Editing a nanobody against a DUF2283 protein

The starting design is a 121-residue nanobody with no well-defined position on its target, a DUF2283 domain-containing protein from Actinomycetes. All structures and binding effects here are computed estimates, and none has been tested experimentally.

Target sequence: MRTTFDAEVDAAYITLVPETESGRSVRNEVVDIAGGTVVLDFDQSGMLLGLEILGATKLLDGVFLAGAERIDR

Starting nanobody: QVQLQESGGGLVQPGGSLRLSCAASGRIPNVLFASWFRQAPGKEREFVAVAVLAGGRVFYADSVQGRFTVSRDDAKNTVYLQMNSLKPEDTAVYYCAISTTSFRRGGYDYWGQGTQVTVSA

Predicted structure:
């Protein structure tokens, strides 16, 4: 499980599979909640590939985010 | 090859308004996020706003919250940035960027060439 965090945009991505190739995600489900938005990425077979979290500092624990790989600048 | 094109920049007085447009030259499948960035001379690029196209939510940088508004026309594949109460600090080249299903790398797949916004007395 790999987590990236872009502090400039306040977005995090949680990868639930070992490898994800560009274009593997073919469907998204969007959940709007207080403080942010969660996007679920699925492949063609319906497997959940990962989670995109906008509003990451509002939705995720700060210790959890501190352990994420920073990808901003 | 699809390109993004910004327009609507120009010279404006402090307190004024501008509306920027970001239009794609062709179809971009699976657009998920549309974002605005800006870069002033000699500074690093700065995040301005991100719109979640499927859900309609927009998140703004603190420096522009309450002054800037993102909207879109899905039929025209165009995203707008309405900039009100402009300040000299808003002077920059403004870029739009589009992310599709490649969020796993944390990047944007398409970038515009930029449009200059100048706020000066």
């Amino acid at each position: 499980m790999r987590t990236t965090f872009d502090a400039e945009v306040d977005a995090a991505y949680i990868t639930l599979v070992p490898e994800t190739e560009s274009g593997r995600s073919v469907r998204n489900e969007v959940v709007d909640i207080a403080g942010g938005t969660v996007v679920l990425d699925f492949d063609q077979s319906g497997m959940l590939l990962g989670l995109e979290i906008l509003g990451a500092t509002k939705l995720l624990d700060g210790v959890f985010l501190a352990g994420a790989e920073r990808i901003d600048r | 090859q699809v390109q993004l094109q910004e327009s609507g920049g120009g010279l404006v007085q402090p307190g004024g308004s501008l509306r920027l447009s970001c239009a794609a030259s062709g179809r971009i499948p699976n657009v998920l996020f549309a974002s605005w960035f800006r870069q002033a001379p000699g500074k690093e690029r700065e995040f301005v706003a991100v719109a979640v196209l499927a859900g309609g939510r927009v998140f703004y940088a603190d420096s522009v919250q309450g002054r800037f508004t993102v909207s879109r026309d899905d039929a025209k594949n165009t995203v707008y940035l309405q900039m009100n109460s402009l300040k000299p600090e808003d002077t920059a080249v403004y870029y739009c960027a589009i992310s599709t299903t490649s969020f796993r790398r944390g990047g944007y797949d398409y970038w515009g060439q930029g449009t200059q916004v100048t706020v000066s007395a």

Residues are numbered sequentially along each chain, without an antibody numbering scheme. Every edit is to the nanobody, and each variant is compared with the parent, the best design so far.

The first edit is Arg105→Lys in CDR3, where arginine has no reliable contacts yet. Would ordering it give a better binder than the parent? No, the predicted binder is worse. Lysine keeps the positive charge but offers fewer hydrogen-bond donors. That could matter, though the variant has no settled pose to show it.

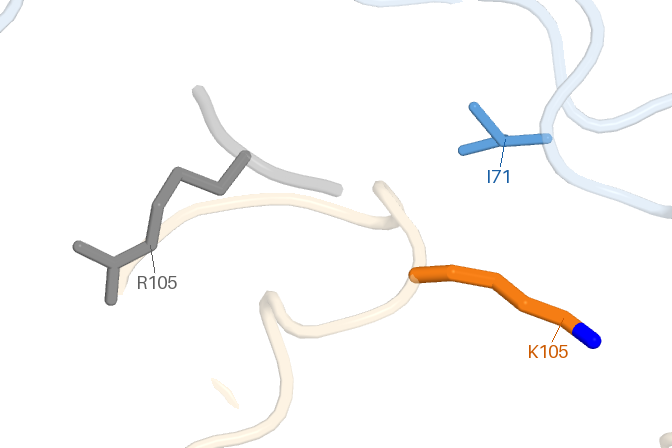
Arg105→Lys near target Ile71, with the parent overlaid on the variant's pose; old side chains are gray, new ones orange and target residues blue. Each close-up shows one of several predicted models, with close polar atoms joined by dashes; only those that persist from model to model count as bonds in the text.

Arg57→Tyr replaces a CDR2 residue whose partners are also undefined. Does it do anything to binding? Not really, it is predicted to be neutral, and the parent stays. The tyrosine lies against target Gly36, Thr37, Leu54 and Gly55 and hydrogen-bonds to the Gly55 backbone, so clearer contacts need not mean a better design.

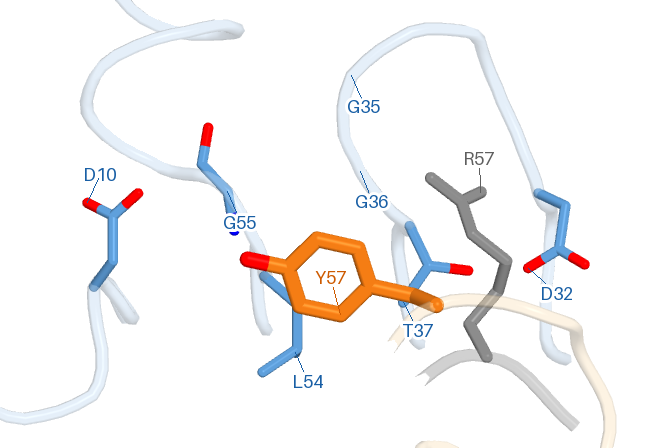
Arg57→Tyr with target Asp32, Gly36, Thr37, Leu54 and Gly55.

Phe59→Gly removes a CDR2 ring that has no established partner. Does this weaken or strengthen binding? It weakens it, by prediction. The pose remains uncertain, but glycine plausibly gives up useful nonpolar surface and loosens the backbone.

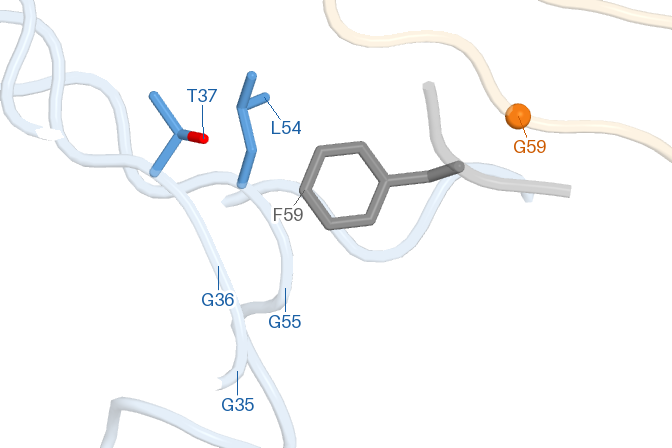
Phe59→Gly beside target Gly35, Gly36, Thr37, Leu54 and Gly55.

Gly55→Glu in CDR2 comes with Arg104→Leu in CDR3, and neither original residue has dependable contacts. Would the pair be a gain or a loss? A predicted loss. Both edits make the nanobody more negative, which may suit this acidic target poorly, but no clear pose emerges and neither can be blamed alone.

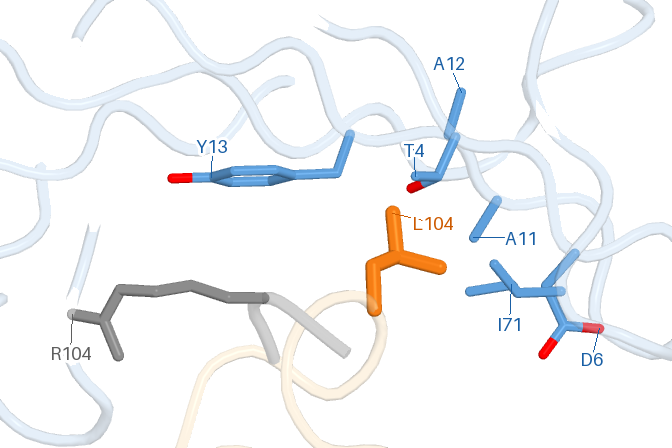
Arg104→Leu near target Thr4, Asp6, Tyr13 and Ile71, with the parent overlaid.

Phe103→Gly strips the side chain from a CDR3 position not yet placed on the target. What is the binding outcome? A computed reduction. There are still no trustworthy contacts, although lost hydrophobic bulk or a floppier loop could be responsible.

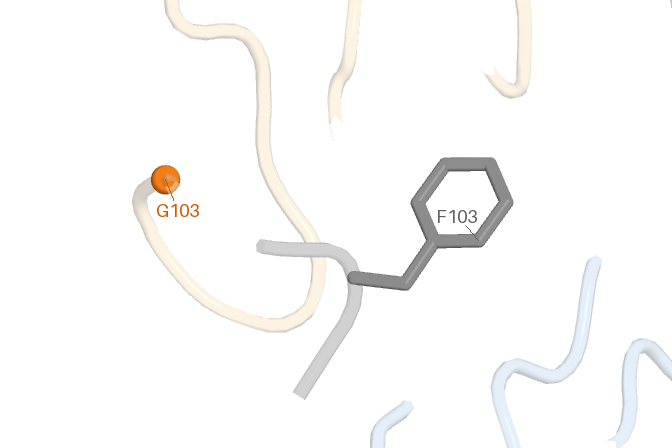
Phe103→Gly with the parent overlaid and no target residue close enough to draw.

Leu32→Asp in CDR1 is paired with Arg57→Met in CDR2, again at positions without known partners. Would they strengthen the grip? No, the modeled grip weakens. The variant trades a nonpolar side chain for an acid and drops a positive charge, but its unresolved pose cannot tell us which matters.

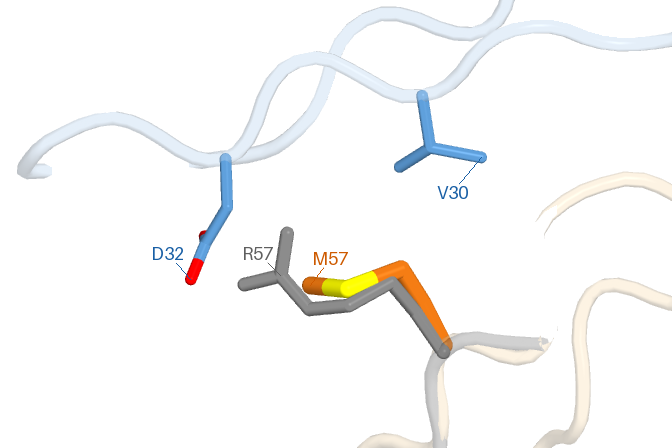
Arg57→Met near target Val30 and Asp32, with the parent overlaid.

Phe103→Arg returns to the unplaced CDR3 ring. Would this be a better binder to order? No, it is expected to be worse, and its position stays unclear. Together with the glycine result, this suggests that position 103 prefers a hydrophobic side chain and that positive charge does not help everywhere.

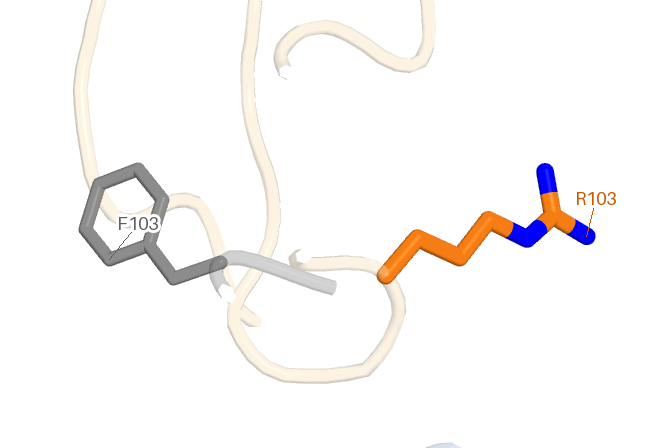
Phe103→Arg with the parent overlaid and no target residue within drawing range.

Gly106→Asp adds an acid at a CDR3 position with no defined contacts. Does binding change at all? Not really, the prediction is about level, so the parent is kept. The variant does not settle on the target either.

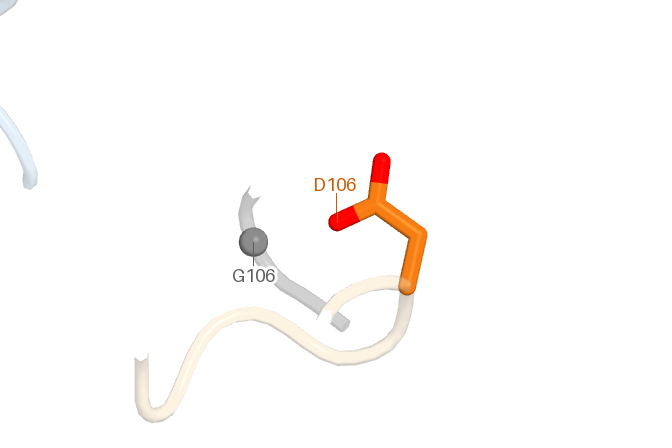
Gly106→Asp with the parent overlaid and no target residue nearby.

Gly106→Leu gives the same glycine a hydrophobic replacement. Is binding weakened or strengthened? Neither, it holds steady in the model, and glycine stays. Leucine makes no lasting contact with the target. Tolerance of both an acid and a nonpolar group suggests that this position lies outside the interface.

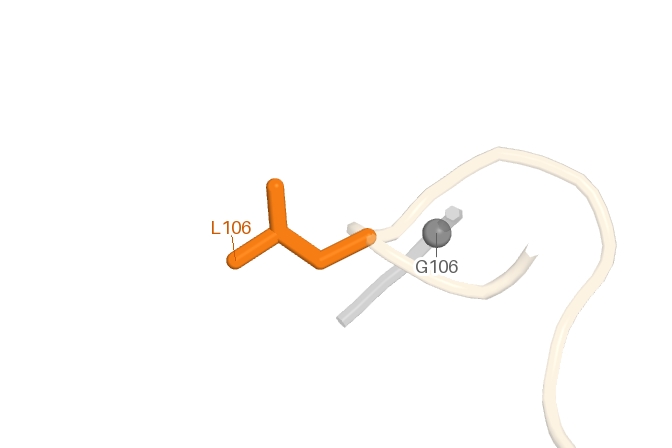
Gly106→Leu with the parent overlaid and no target residue close by.

Gly55→Thr puts a small, branched side chain on a CDR2 residue lacking any assigned partner. Is that a gain or a loss? A predicted gain, and this variant becomes the parent. Thr55 rests against target Asp32. It probably adds a little contact without adding charge, and may also restrain the loop.

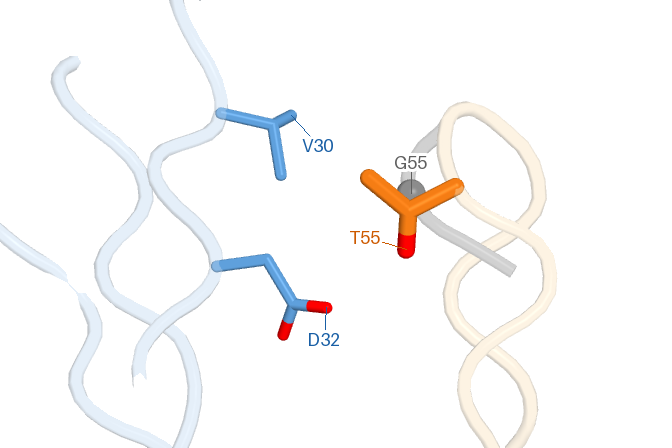
Gly55→Thr beside target Val30 and Asp32.

Ser102→Thr adds a methyl group to a CDR3 serine that hydrogen-bonds to target Asp41. What happens to binding? The computed result is an improvement, so Thr102 is carried forward with Thr55. Threonine keeps the hydrogen bond and nestles among target Tyr13, Val39, Asp41 and Glu52. Nearby, the nanobody's Arg104 gains a backbone hydrogen bond to Glu52, and its Arg105 meets Tyr13 and forms a salt bridge with Asp41, while its Phe33 loses touch with Glu52. The methyl likely fills a small space and helps seat the whole loop.

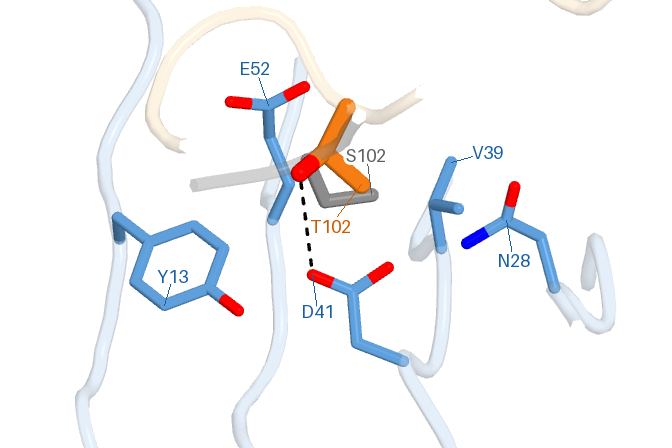
Ser102→Thr among target Tyr13, Asn28, Val39, Asp41 and Glu52.

Arg57→Thr shortens an arginine that now forms a salt bridge with target Asp32, hydrogen-bonds to the backbone of Ile33, Ala34 and Gly36, and leans on Gly36. Would it tighten the grip? No, the predicted grip is far weaker, and the nanobody no longer has a defined pose. Threonine is presumably too short to span this stretch of target. Tyrosine, tolerated in the starting design, is uncharged but large enough to find contacts of its own, so reach may matter as well as charge.

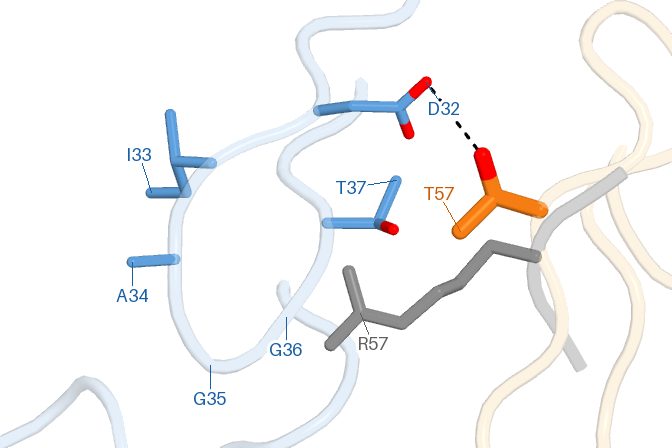
Arg57→Thr beside target residues Asp32 through Thr37.

Ala54→Glu and Phe103→Leu come together. In CDR2, the alanine touches target Val30, and in CDR3, the phenylalanine lies against target Glu52 and hydrogen-bonds to it through its own backbone. Would ordering this pair give a better binder? Yes, a better one is predicted, and both edits join the parent. The new residues keep the same contacts, and the nanobody's Thr101 gains a hydrogen bond to target Ser25. Leucine preserves the hydrophobic character that glycine and arginine lacked, but the contacts do little to explain the gain, and neither edit can take sole credit.

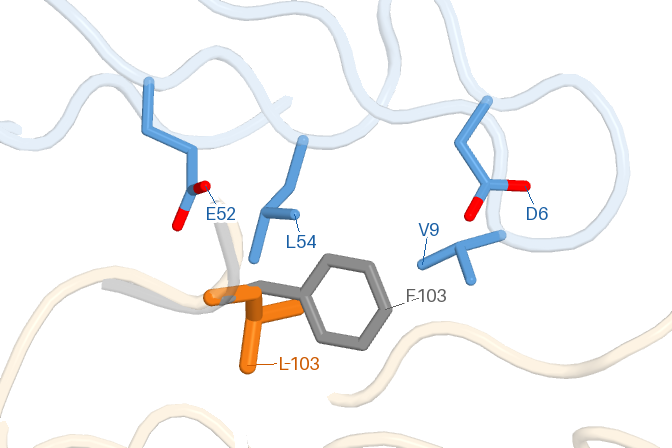
Phe103→Leu near target Asp6, Val9, Glu52 and Leu54.

Phe33→Leu accompanies Arg105→Trp. The CDR1 phenylalanine covers target Val39 and Leu54, while the arginine contacts target Tyr13 and Leu49, hydrogen-bonds to Tyr13 and pairs with the charge of Asp41. Do these edits affect binding? Yes, they are predicted to weaken it greatly. Leu33 only grazes target Glu52 and Leu54. Trp105 touches Thr20, Ser25 and Leu49 and hydrogen-bonds to Asp41, but the salt bridge and Tyr13 contacts are gone. Also lost are nanobody Val52's contact with Val30, Thr101's bond to Ser25 and Arg104's backbone bond to Glu52. Reduced hydrophobic cover and the missing charge could both contribute.

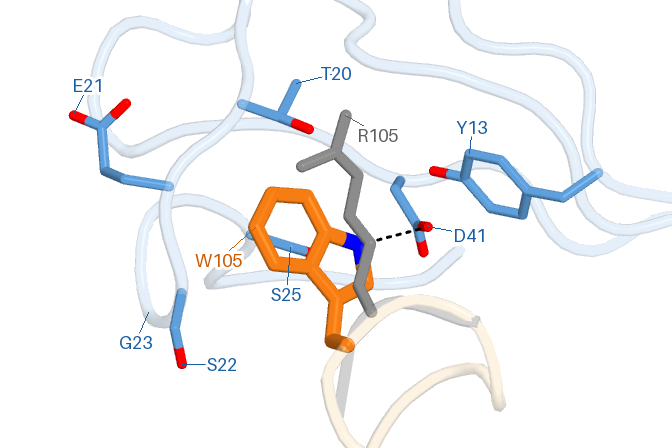
Arg105→Trp with target Tyr13, Thr20, Ser25 and Asp41.

Thr102→Lys alters the residue tucked among target Tyr13, Val39, Asp41 and Glu52 and hydrogen-bonded to Asp41. Does it weaken or strengthen binding? It weakens modeled binding sharply. Despite the neighboring acids, lysine merely brushes Glu52. The nanobody's Phe33 regains contact with Glu52, but its Val52, Phe59 and Thr101 lose target Val30, Gly55 and Ser25, respectively. A site that accepts serine and favors threonine probably has no room for so long a chain.

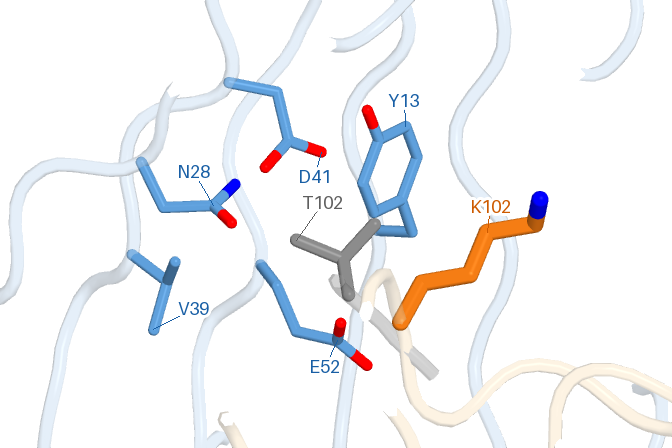
Thr102→Lys with target Tyr13, Asn28, Val39, Asp41 and Glu52.

Phe59→Met is combined with Arg104→Glu. The phenylalanine spreads over target Gly36, Thr37, Leu54 and Gly55. The arginine hydrogen-bonds to target Thr4, rests on Tyr13 and bonds through its backbone to Glu52. Would this be a gain or a loss? A large predicted loss. Glu104 retains those contacts, whereas Met59 only skims Leu54 and Gly55. The nanobody's Val52 leaves Val30, and hydrogen bonds from Arg57 to the Ala34 backbone and from Thr101 to Ser25 disappear. A flat ring may suit this glycine-rich patch, consistent with the Phe59→Gly result, but reversing a charge near Glu52 could be costly too.

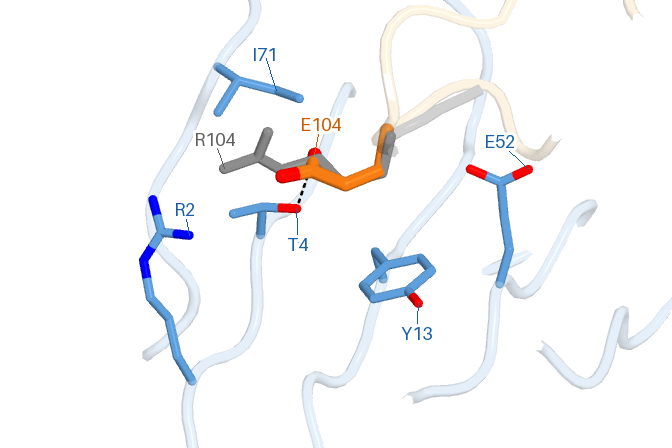
Arg104→Glu near target Arg2, Thr4, Tyr13, Glu52 and Ile71.

The best design overall carries Ala54→Glu, Gly55→Thr, Ser102→Thr and Phe103→Leu. Its predicted binding is far better than the starting design's, and its interface is modeled with confidence.

Final nanobody: QVQLQESGGGLVQPGGSLRLSCAASGRIPNVLFASWFRQAPGKEREFVAVAVLETGRVFYADSVQGRFTVSRDDAKNTVYLQMNSLKPEDTAVYYCAISTTTLRRGGYDYWGQGTQVTVSA

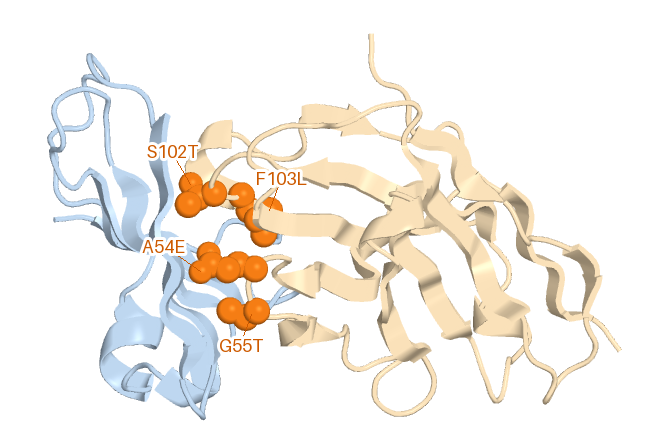
The final complex, with the target pale blue, the nanobody pale orange and side chains that differ from the start as orange spheres.

Against this target, the predictions favor a CDR3 seated on the strands bearing Tyr13, Asp41 and Glu52. That means a compact, hydroxyl-bearing threonine at nanobody position 102, a hydrophobic residue at 103 and arginine at 105 to pair with Asp41. In CDR2, they favor threonine at 55 and a long side chain at 57, where arginine engages target Asp32 and the adjoining backbone, along with phenylalanine at 59 over target Gly36, Thr37, Leu54 and Gly55. Leu32, Phe33 and Arg104 of the nanobody also contact the target and look worth keeping, though they were changed only in pairs. Position 106 appears tolerant. The predictions argue against lysine at 102 or 105, a short side chain such as threonine at 57, glycine at 59 or 103, and arginine at 103. Although the target is acidic, positive charge seems to help only where the side chain also fits.